Minibinder variants against BTBD19

A helical glutamate stood out on human BTB/POZ domain-containing protein 19 (BTBD19): though charged, it lay against two aromatic rings of the starting 81-residue minibinder. All structures and binding effects were computed rather than measured, with a model scoring each interface.

Target: MEPLGLVVHGKAEPFSAALRSLVNNPRYSDVCFVVGQERQEVFAHRCLLACRCNFFQRLLGTEPGPGVPSPVVLSTVPTEAFLAVLEFLYTNSVKLYRHSVLEVLTAAVEYGLEELRELCLQFVVKVLDVDLVCEALQVAVTFGLGQLQERCVAFIEAHSQEALRTRGFLELSAAALLPLLRSDKLCVDEAELVRAARSWARVGAAVLERPVAEVAAPVVKELRLALLAPAELSALEEQNRQEPLIPVEQIVEAWKCHALRRGDEARGAPCRRRRGTLPREHHRFLDLSFK

Starting binder: SKIVFIRIWAWRHSPERIIRYAWEEAREYAEEGYEVWIFIFGGDEEELRRIFEALKELLEKAGLKVRIEIKDGTIWIEARE

Predicted starting complex, target first:
């Protein structure tokens, strides 16, 4: 029989405080990071980084040479977010803030820090608001964070008109916008949604240096044009002539739905009114459910 | 050795702009003795593949030792002299 032993523990707070005192401390440091646009120097300790993070283990696998530590430049991460990562690596704890948590989350994904990633995700959900939600959605889609994506979509569904008016909405990728446009729960009148989509596509066209129609192509089929009033659809045709957004075939299918008064029989185009929107007079021809 | 990390959000830029920016930054830093790590996130799979092939060719023509991968919608580049 093996002798019995007991694991005993010292006080956690003094241990954590001692390690926290080494964050960005040149004492005993053997690596220097140059961080952010201001190129701020951040001192770190190779042994702590490598034992806590496989990314840094791979990066710092060779022994430091004699003399001054070689710099590692991190030009695109904010210093505050990088210091948060270091604090977590050194002490297994970190204080998170709404203004920086998405950058800390991004760094956690880049460095392969699964636990920090999950802690950041939990925090983002807690502090989610109208002004953050679209940027959070974009991060979730970019990194395949399905649970965060679902929470962001649900939040936008509950605050639809407010969310669509944010700068974060205009800056979404097509991949991030698609889940919103596919949602029956997006509480926005379809005419307003078409206007939001055009605004979104104009911003994307300027950023991507591509025509509005090219930027919009991945998402425009999700617009439910049969829900537009005939006057609105006519105005869309004129706008489309001047600044193409939507293929003419999609507009023709919407007119066909109106003309036949059987939208669901006009080749499978979505005719369902989005839940929570008020019915309009022209919807009665589409045999739609009304609330 | 010196290391520089560059992060690019692919969906915010045209493929041509991404290729130009990543090429110029990698070459300039590599000439200063840096090992260059570039992460390009997101974007359409076909566009990422085009960016990948173009950057691999350009960096290798510059005489840089390059390791480049595509994984999970991300291009990972390591380049050095």
């Amino acid at each position: 029989m093996e002798p019995l032993g007991l694991v005993v523990h010292g006080k956690a707070e003094p241990f954590s405080a001692a390690l926290r005192s080494l964050v960005n401390n040149p004492r005993y440091s053997d690596v220097c990071f140059v961080v952010g646009q201001e190129r701020q120097e951040v001192f770190a300790h190779r042994c702590l980084l490598a034992c806590r993070c496989n990314f840094f283990q791979r990066l710092l696998g060779t022994e430091p040479g004699p003399g001054v530590p070689s710099p590692v430049v991190l030009s695109t991460v904010p210093t505050e977010a990088f210091l948060a990562v270091l604090e977590f690596l050194y002490t297994n704890s970190v204080k998170l803030y709404r203004h920086s948590v998405l950058e800390v989350l991004t760094a956690a994904v880049e460095y392969g820090l699964e636990e920090l990633r999950e802690l950041c995700l939990q925090f983002v959900v807690k502090v989610l608001d109208v002004d953050l939600v679209c940027e959070a959605l974009q991060v979730a889609v970019t990194f395949g964070l399905g649970q965060l994506q679902e929470r962001c979509v649900a939040f936008i569904e509950a605050h639809s008109q407010e969310a669509l008016r944010t700068r974060g909405f205009l800056e979404l990728s097509a991949a991030a916008l698609l889940p919103l446009l596919r949602s029956d729960k997006l509480c926005v009148d379809e005419a307003e949604l078409v206007r939001a989509a055009r605004s979104w596509a104009r911003v994307g066209a300027a950023v991507l240096e591509r025509p509005v129609a090219e930027v919009a192509a991945p998402v425009v089929k999700e617009l439910r044009l049969a829900l537009l009033a005939p006057a609105e659809l006519s105005a869309l045709e004129e706008q489309n002539r001047q600044e193409p957004l939507i293929p003419v075939e999609q507009i023709v299918e919407a007119w066909k739905c109106h003309a036949l008064r059987r939208g669901d029989e006009a080749r499978g185009a979505p005719c369902r009114r989005r839940r929570g929107t008020l019915p309009r007079e022209h919807h009665r021809f589409l045999d739609l459910s009304f609330k | 050795s010196k290391i520089v990390f560059i992060r690019i959000w692919a969906w915010r830029h045209s493929p041509e702009r991404i290729i130009r920016y990543a090429w110029e930054e990698a070459r300039e830093y590599a000439e200063e003795g840096y090992e260059v790590w570039i992460f390009i996130f997101g974007g359409d799979e076909e566009e990422l593949r085009r960016i990948f092939e173009a950057l691999k060719e350009l960096l290798e023509k510059a005489g840089l030792k390059v390791r480049i991968e595509i994984k999970d919608g991300t291009i990972w580049i390591e380049a050095r002299e």

That glutamate, target Glu110, touched binder Phe39 and Phe41 and formed a salt bridge with binder Arg7. The binder's first strand paired with the target's backbone at Pro71 and Val73. Every swap below was in the binder, made on the best design so far (the baseline).

The first variant swapped Ser1 to Trp, Trp11 to Tyr and Glu78 to Tyr. Ser1 had hydrogen-bonded to target Ser70, Trp11 had rested on target Gln138 and Ser173, and Glu78 had paired with target Arg58. Predicted affinity was about the same, and the baseline stayed. Trp1 reached target Leu59 and Leu60 and Tyr11 kept both partners, but the Arg58 salt bridge disappeared, so gains and losses may have cancelled.

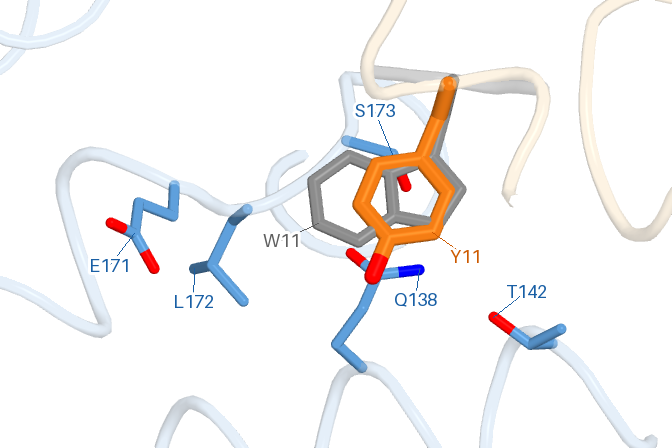
Trp11 to Tyr beside target Gln138, Thr142 and Ser173, with the old side chain gray, the new one orange and target residues blue. In every panel, a dashed line is a polar contact in that particular model; the description keeps to bonds found in a majority of the models.

Next came Trp11 to Val, Ser14 to Val and Tyr34 to Leu. Trp11 had met target Gln138 and Ser173, Ser14 had grazed target Val207 through Glu209, and Tyr34 had covered target Val73. The variant was inferior by the score. It could not be placed reliably on the target; losing two aromatic contacts was a plausible cause.

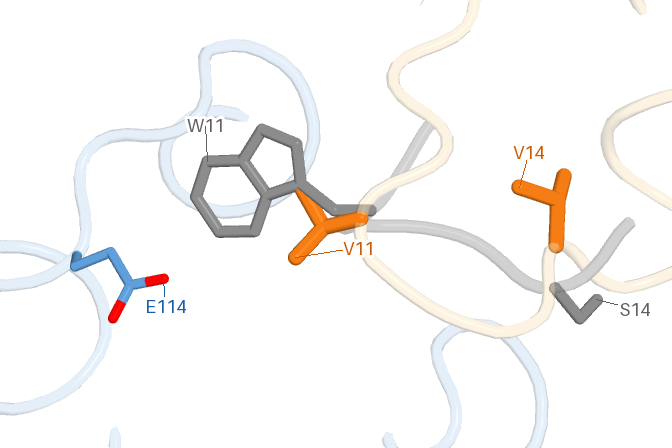
Trp11 to Val and Ser14 to Val, with the old binder overlaid on the new pose and target Glu114 drawn.

Another variant combined His13 to Trp, Phe41 to Tyr and Asp44 to Thr. His13 had brushed target Val207 and Leu208, Phe41 had lain against target Glu110 and Phe143, and Asp44 had lacked a steady partner. Predicted affinity was far higher, and this became the baseline. Tyr41 kept the packing and added a hydrogen bond to Glu110. Its hydroxyl, well suited to a carboxylate, was the likeliest contributor, although no variant isolated it.

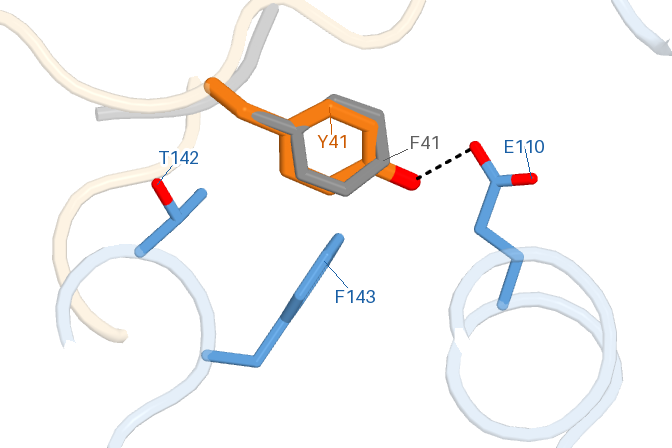
Phe41 to Tyr among target Glu110, Thr142 and Phe143.

Trp13 to His, Ser14 to Thr and Arg17 to Met followed. The first two positions had skimmed the target around Leu208, while Arg17 had no lasting contact in this baseline. The result was expected to be a slightly weaker binder. Thr14 settled against Leu208, but losses elsewhere, including the salt bridge from binder Glu47 to target Arg210, may have outweighed that.

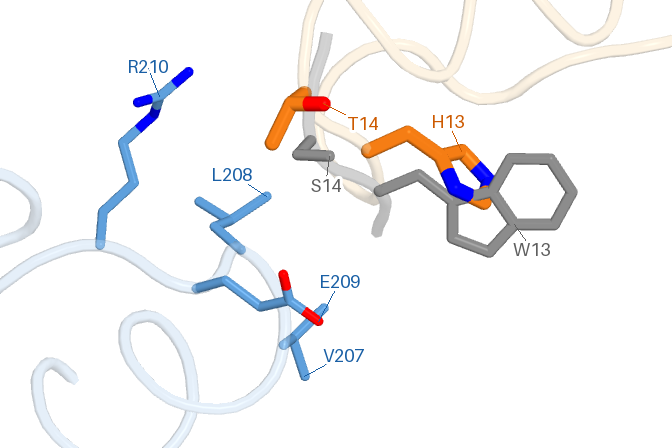
Ser14 to Thr and Trp13 to His near target Val207 through Arg210.

Ala10 to Ile and Arg50 to Glu were then tried with Trp13 to His. Only Trp13 had touched the target, and lightly. By the score, this variant was far inferior. Neither Ile10 nor Glu50 found a partner, and target Arg210 paired with binder Glu16 instead of Glu47. The contacts did not explain so large a drop.

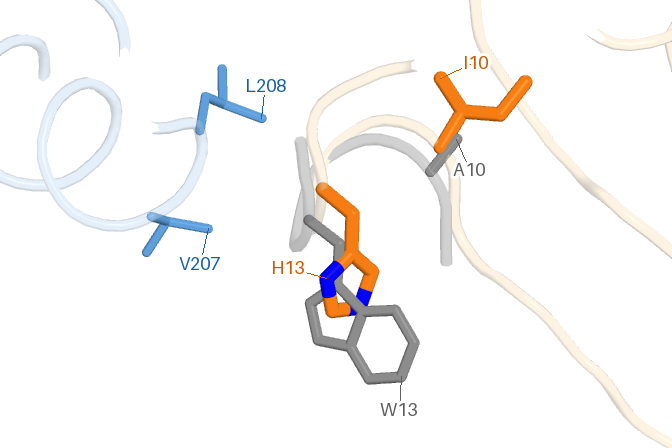
Trp13 to His and Ala10 to Ile, with target Val207 and Leu208.

The next swaps were Arg7 to Lys, Trp13 to His and Glu78 to Asp. Arg7 had bridged target Glu103 and Glu110 and hydrogen-bonded to the backbone of target Thr76; Glu78 had paired with target Arg58. Predicted affinity was far lower. Lys7 kept the Glu110 bridge but lost the other two bonds, and Asp78 made no steady contact. Lysine probably could not span the partners of arginine's broad guanidinium group, though the shorter acid may also have mattered.

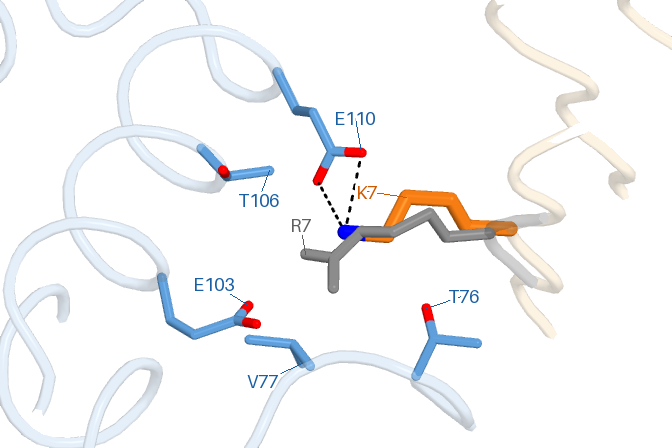
Arg7 to Lys among target Thr76, Glu103 and Glu110.

Trp13 to His was also combined with Ser14 to Asp and Phe39 to Arg. The two loop residues had grazed the target near Leu208, and Phe39 by now had no steady contact. The score was essentially level, leaving the baseline in place. Arg39 bonded to the backbone of target Glu110, and Asp14 took over target Arg210 from binder Glu47, while binder Arg7 lost its bond to the target's Thr76 backbone. The polar contacts seemed merely traded.

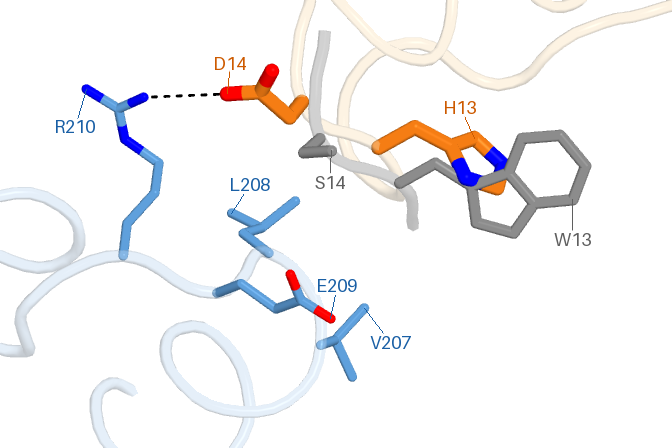
Ser14 to Asp and Trp13 to His beside target Leu208, Glu209 and Arg210.

A further variant carried Ser1 to Met, Ile3 to Val, Trp13 to His and Trp37 to Tyr. Ser1 and Trp13 had made glancing contacts, Ile3 had touched target Leu59, and Trp37 had covered target Phe55, Arg58 and Leu59. It was expected to be a stronger binder and became the baseline. Val3 preserved the strand pairing, Tyr37 had no steady contact, and binder Phe5 gained target Leu59 and Val72. Smaller neighbours may have let Phe5 settle into this hydrophobic patch.

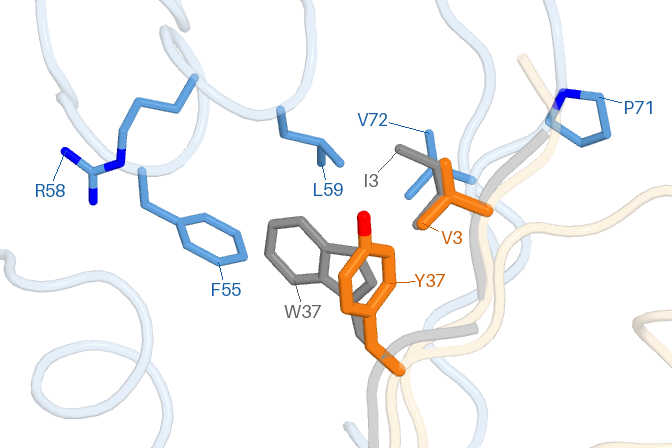
Ile3 to Val and Trp37 to Tyr near target Phe55, Leu59 and Val72.

Val3 to Phe, Tyr37 to Trp and Arg67 to Glu came next. Of these, only Val3 had steadily engaged the target, through Leu59 and the strand pairing. Predicted affinity hardly moved, and the swaps were not kept. Phe3 added target Val72 and Trp37 regained its old partners, but binder Phe5 and Arg7 lost backbone bonds to target Ser75 and Thr76, perhaps offsetting the extra packing.

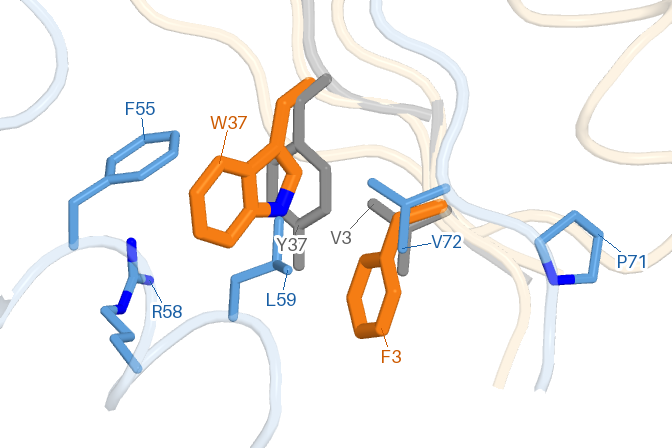
Val3 to Phe and Tyr37 to Trp with target Phe55, Arg58, Leu59 and Val72.

Tyr37 to Trp was then paired with Arg50 to Glu, both at positions without steady contacts. The variant scored about even with the baseline, which stayed. Trp37 took up target Phe55 and Leu59 as binder Phe5 lost them, suggesting competition for one surface. Glu50 only grazed target Arg210.

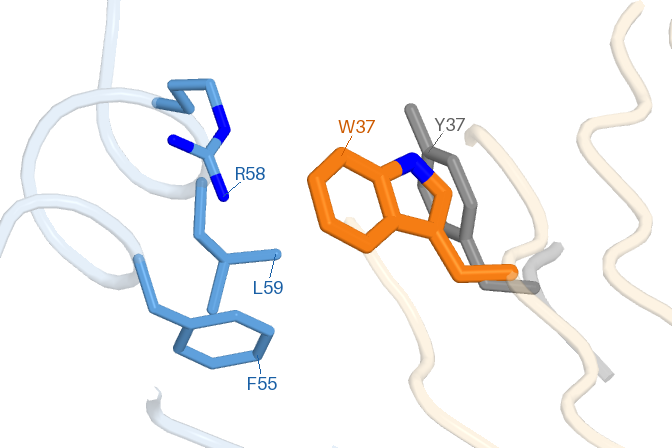
Tyr37 to Trp beside target Phe55, Arg58 and Leu59.

The following variant swapped Val3 to Ile and Phe39 to Trp. The Val3 side chain had rested on target Leu59, while Phe39 had lacked a partner. This proved superior by the score and was carried forward. Ile3 added target Val72, and Trp39 spanned target Phe55 and Glu110. The larger side chains probably filled spare space, though their contributions were not separated.

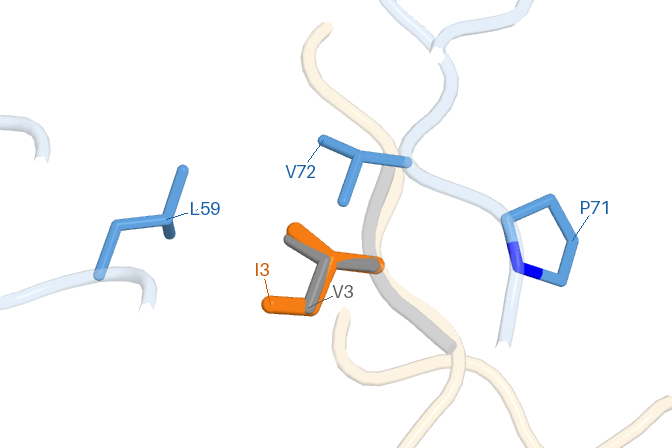
Val3 to Ile against target Leu59, Pro71 and Val72.

Lys2 to Thr was tried with Glu25 to Met. Lys2 had lain along target Pro71, and Glu25 had made no steady contact. Predicted affinity was lower. Thr2 only brushed Pro71, and binder Ile3 lost its backbone bond to that proline, so lysine's long chain may have steadied the end of the paired strand.

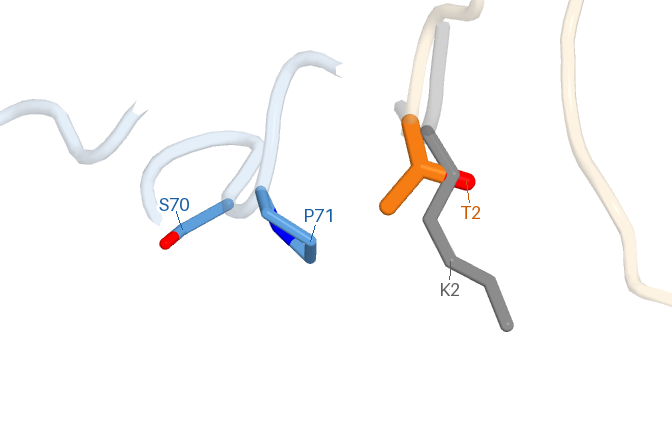
Lys2 to Thr near target Ser70 and Pro71.

Met1 to Ser accompanied Tyr37 to Trp in another variant. Met1 had skimmed target Ser70 and Pro71, and Tyr37 still had no partner. A slightly weaker binder was expected. Trp37 again occupied target Phe55 and Leu59, apparently at the expense of binder Phe5.

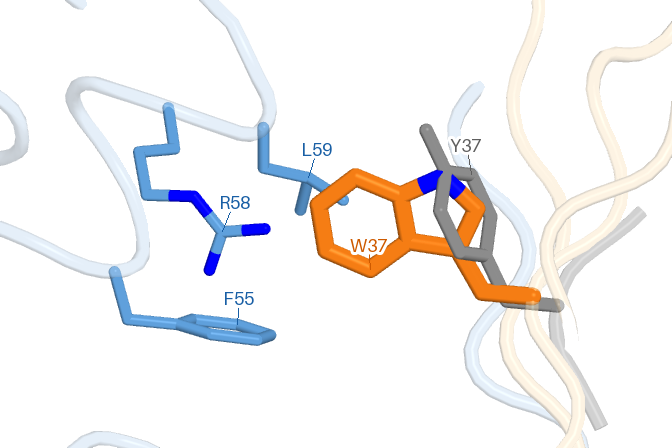
Tyr37 to Trp with target Phe55, Arg58 and Leu59.

Tyr37 to Trp and Arg67 to Glu were also made together, replacing two residues without lasting contacts. The variant was slightly inferior by the score. Neither new residue engaged the target, and binder Lys2, Ile3 and Trp9 each lost some packing, hinting at an indirect effect.

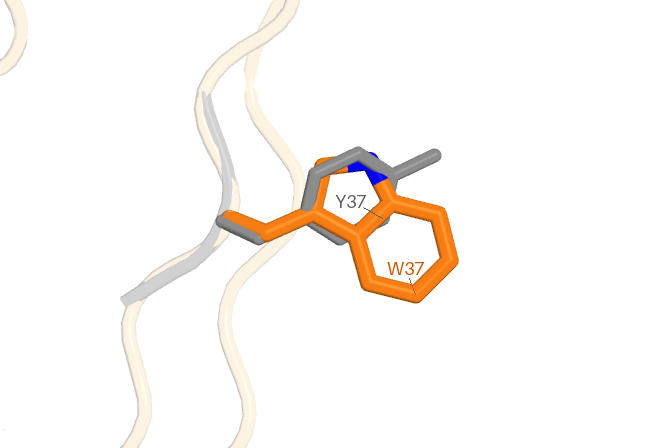
Tyr37 to Trp, with no target residue close enough to draw.

The best design overall came from the Val3 to Ile and Phe39 to Trp variant. It differed from the start by Met1, Tyr37, Trp39, Tyr41 and Thr44, with far higher predicted affinity and a confidently modelled interface.

Final binder: MKIVFIRIWAWRHSPERIIRYAWEEAREYAEEGYEVYIWIYGGTEEELRRIFEALKELLEKAGLKVRIEIKDGTIWIEARE

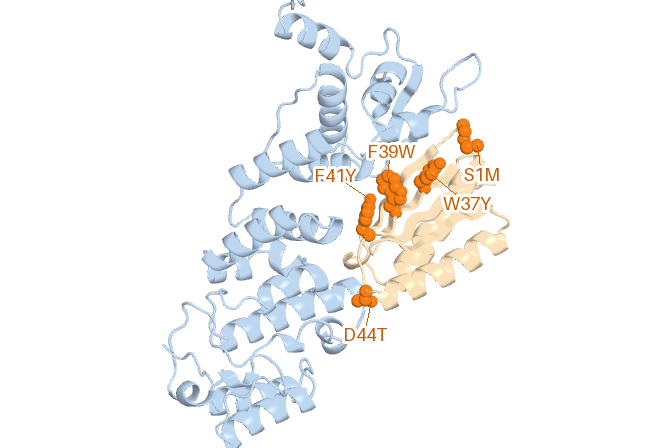
The final complex, with the target pale blue, the binder pale orange and side chains that differ from the start as orange spheres.

The predictions favored a binder strand paired with target Pro71, Val73 and Ser75, with a long side chain at binder position 2 and hydrophobic Ile3 and Phe5 on the patch formed by target Phe55, Leu59 and Val72. Around target Glu110, they favored arginine at binder position 7, a broad aromatic at 39 and a hydrogen-bonding tyrosine at 41. Binder Trp9 and Trp11 supplied aromatic packing around target Thr142, as did binder Tyr34 on target Val73. Because swaps came in groups, the cautions were tentative: avoid shortening binder Lys2 or Arg7, or replacing the rings at 11 and 34 with smaller aliphatic groups. Tryptophan at 37 often added contacts, but no variant restoring it raised predicted affinity.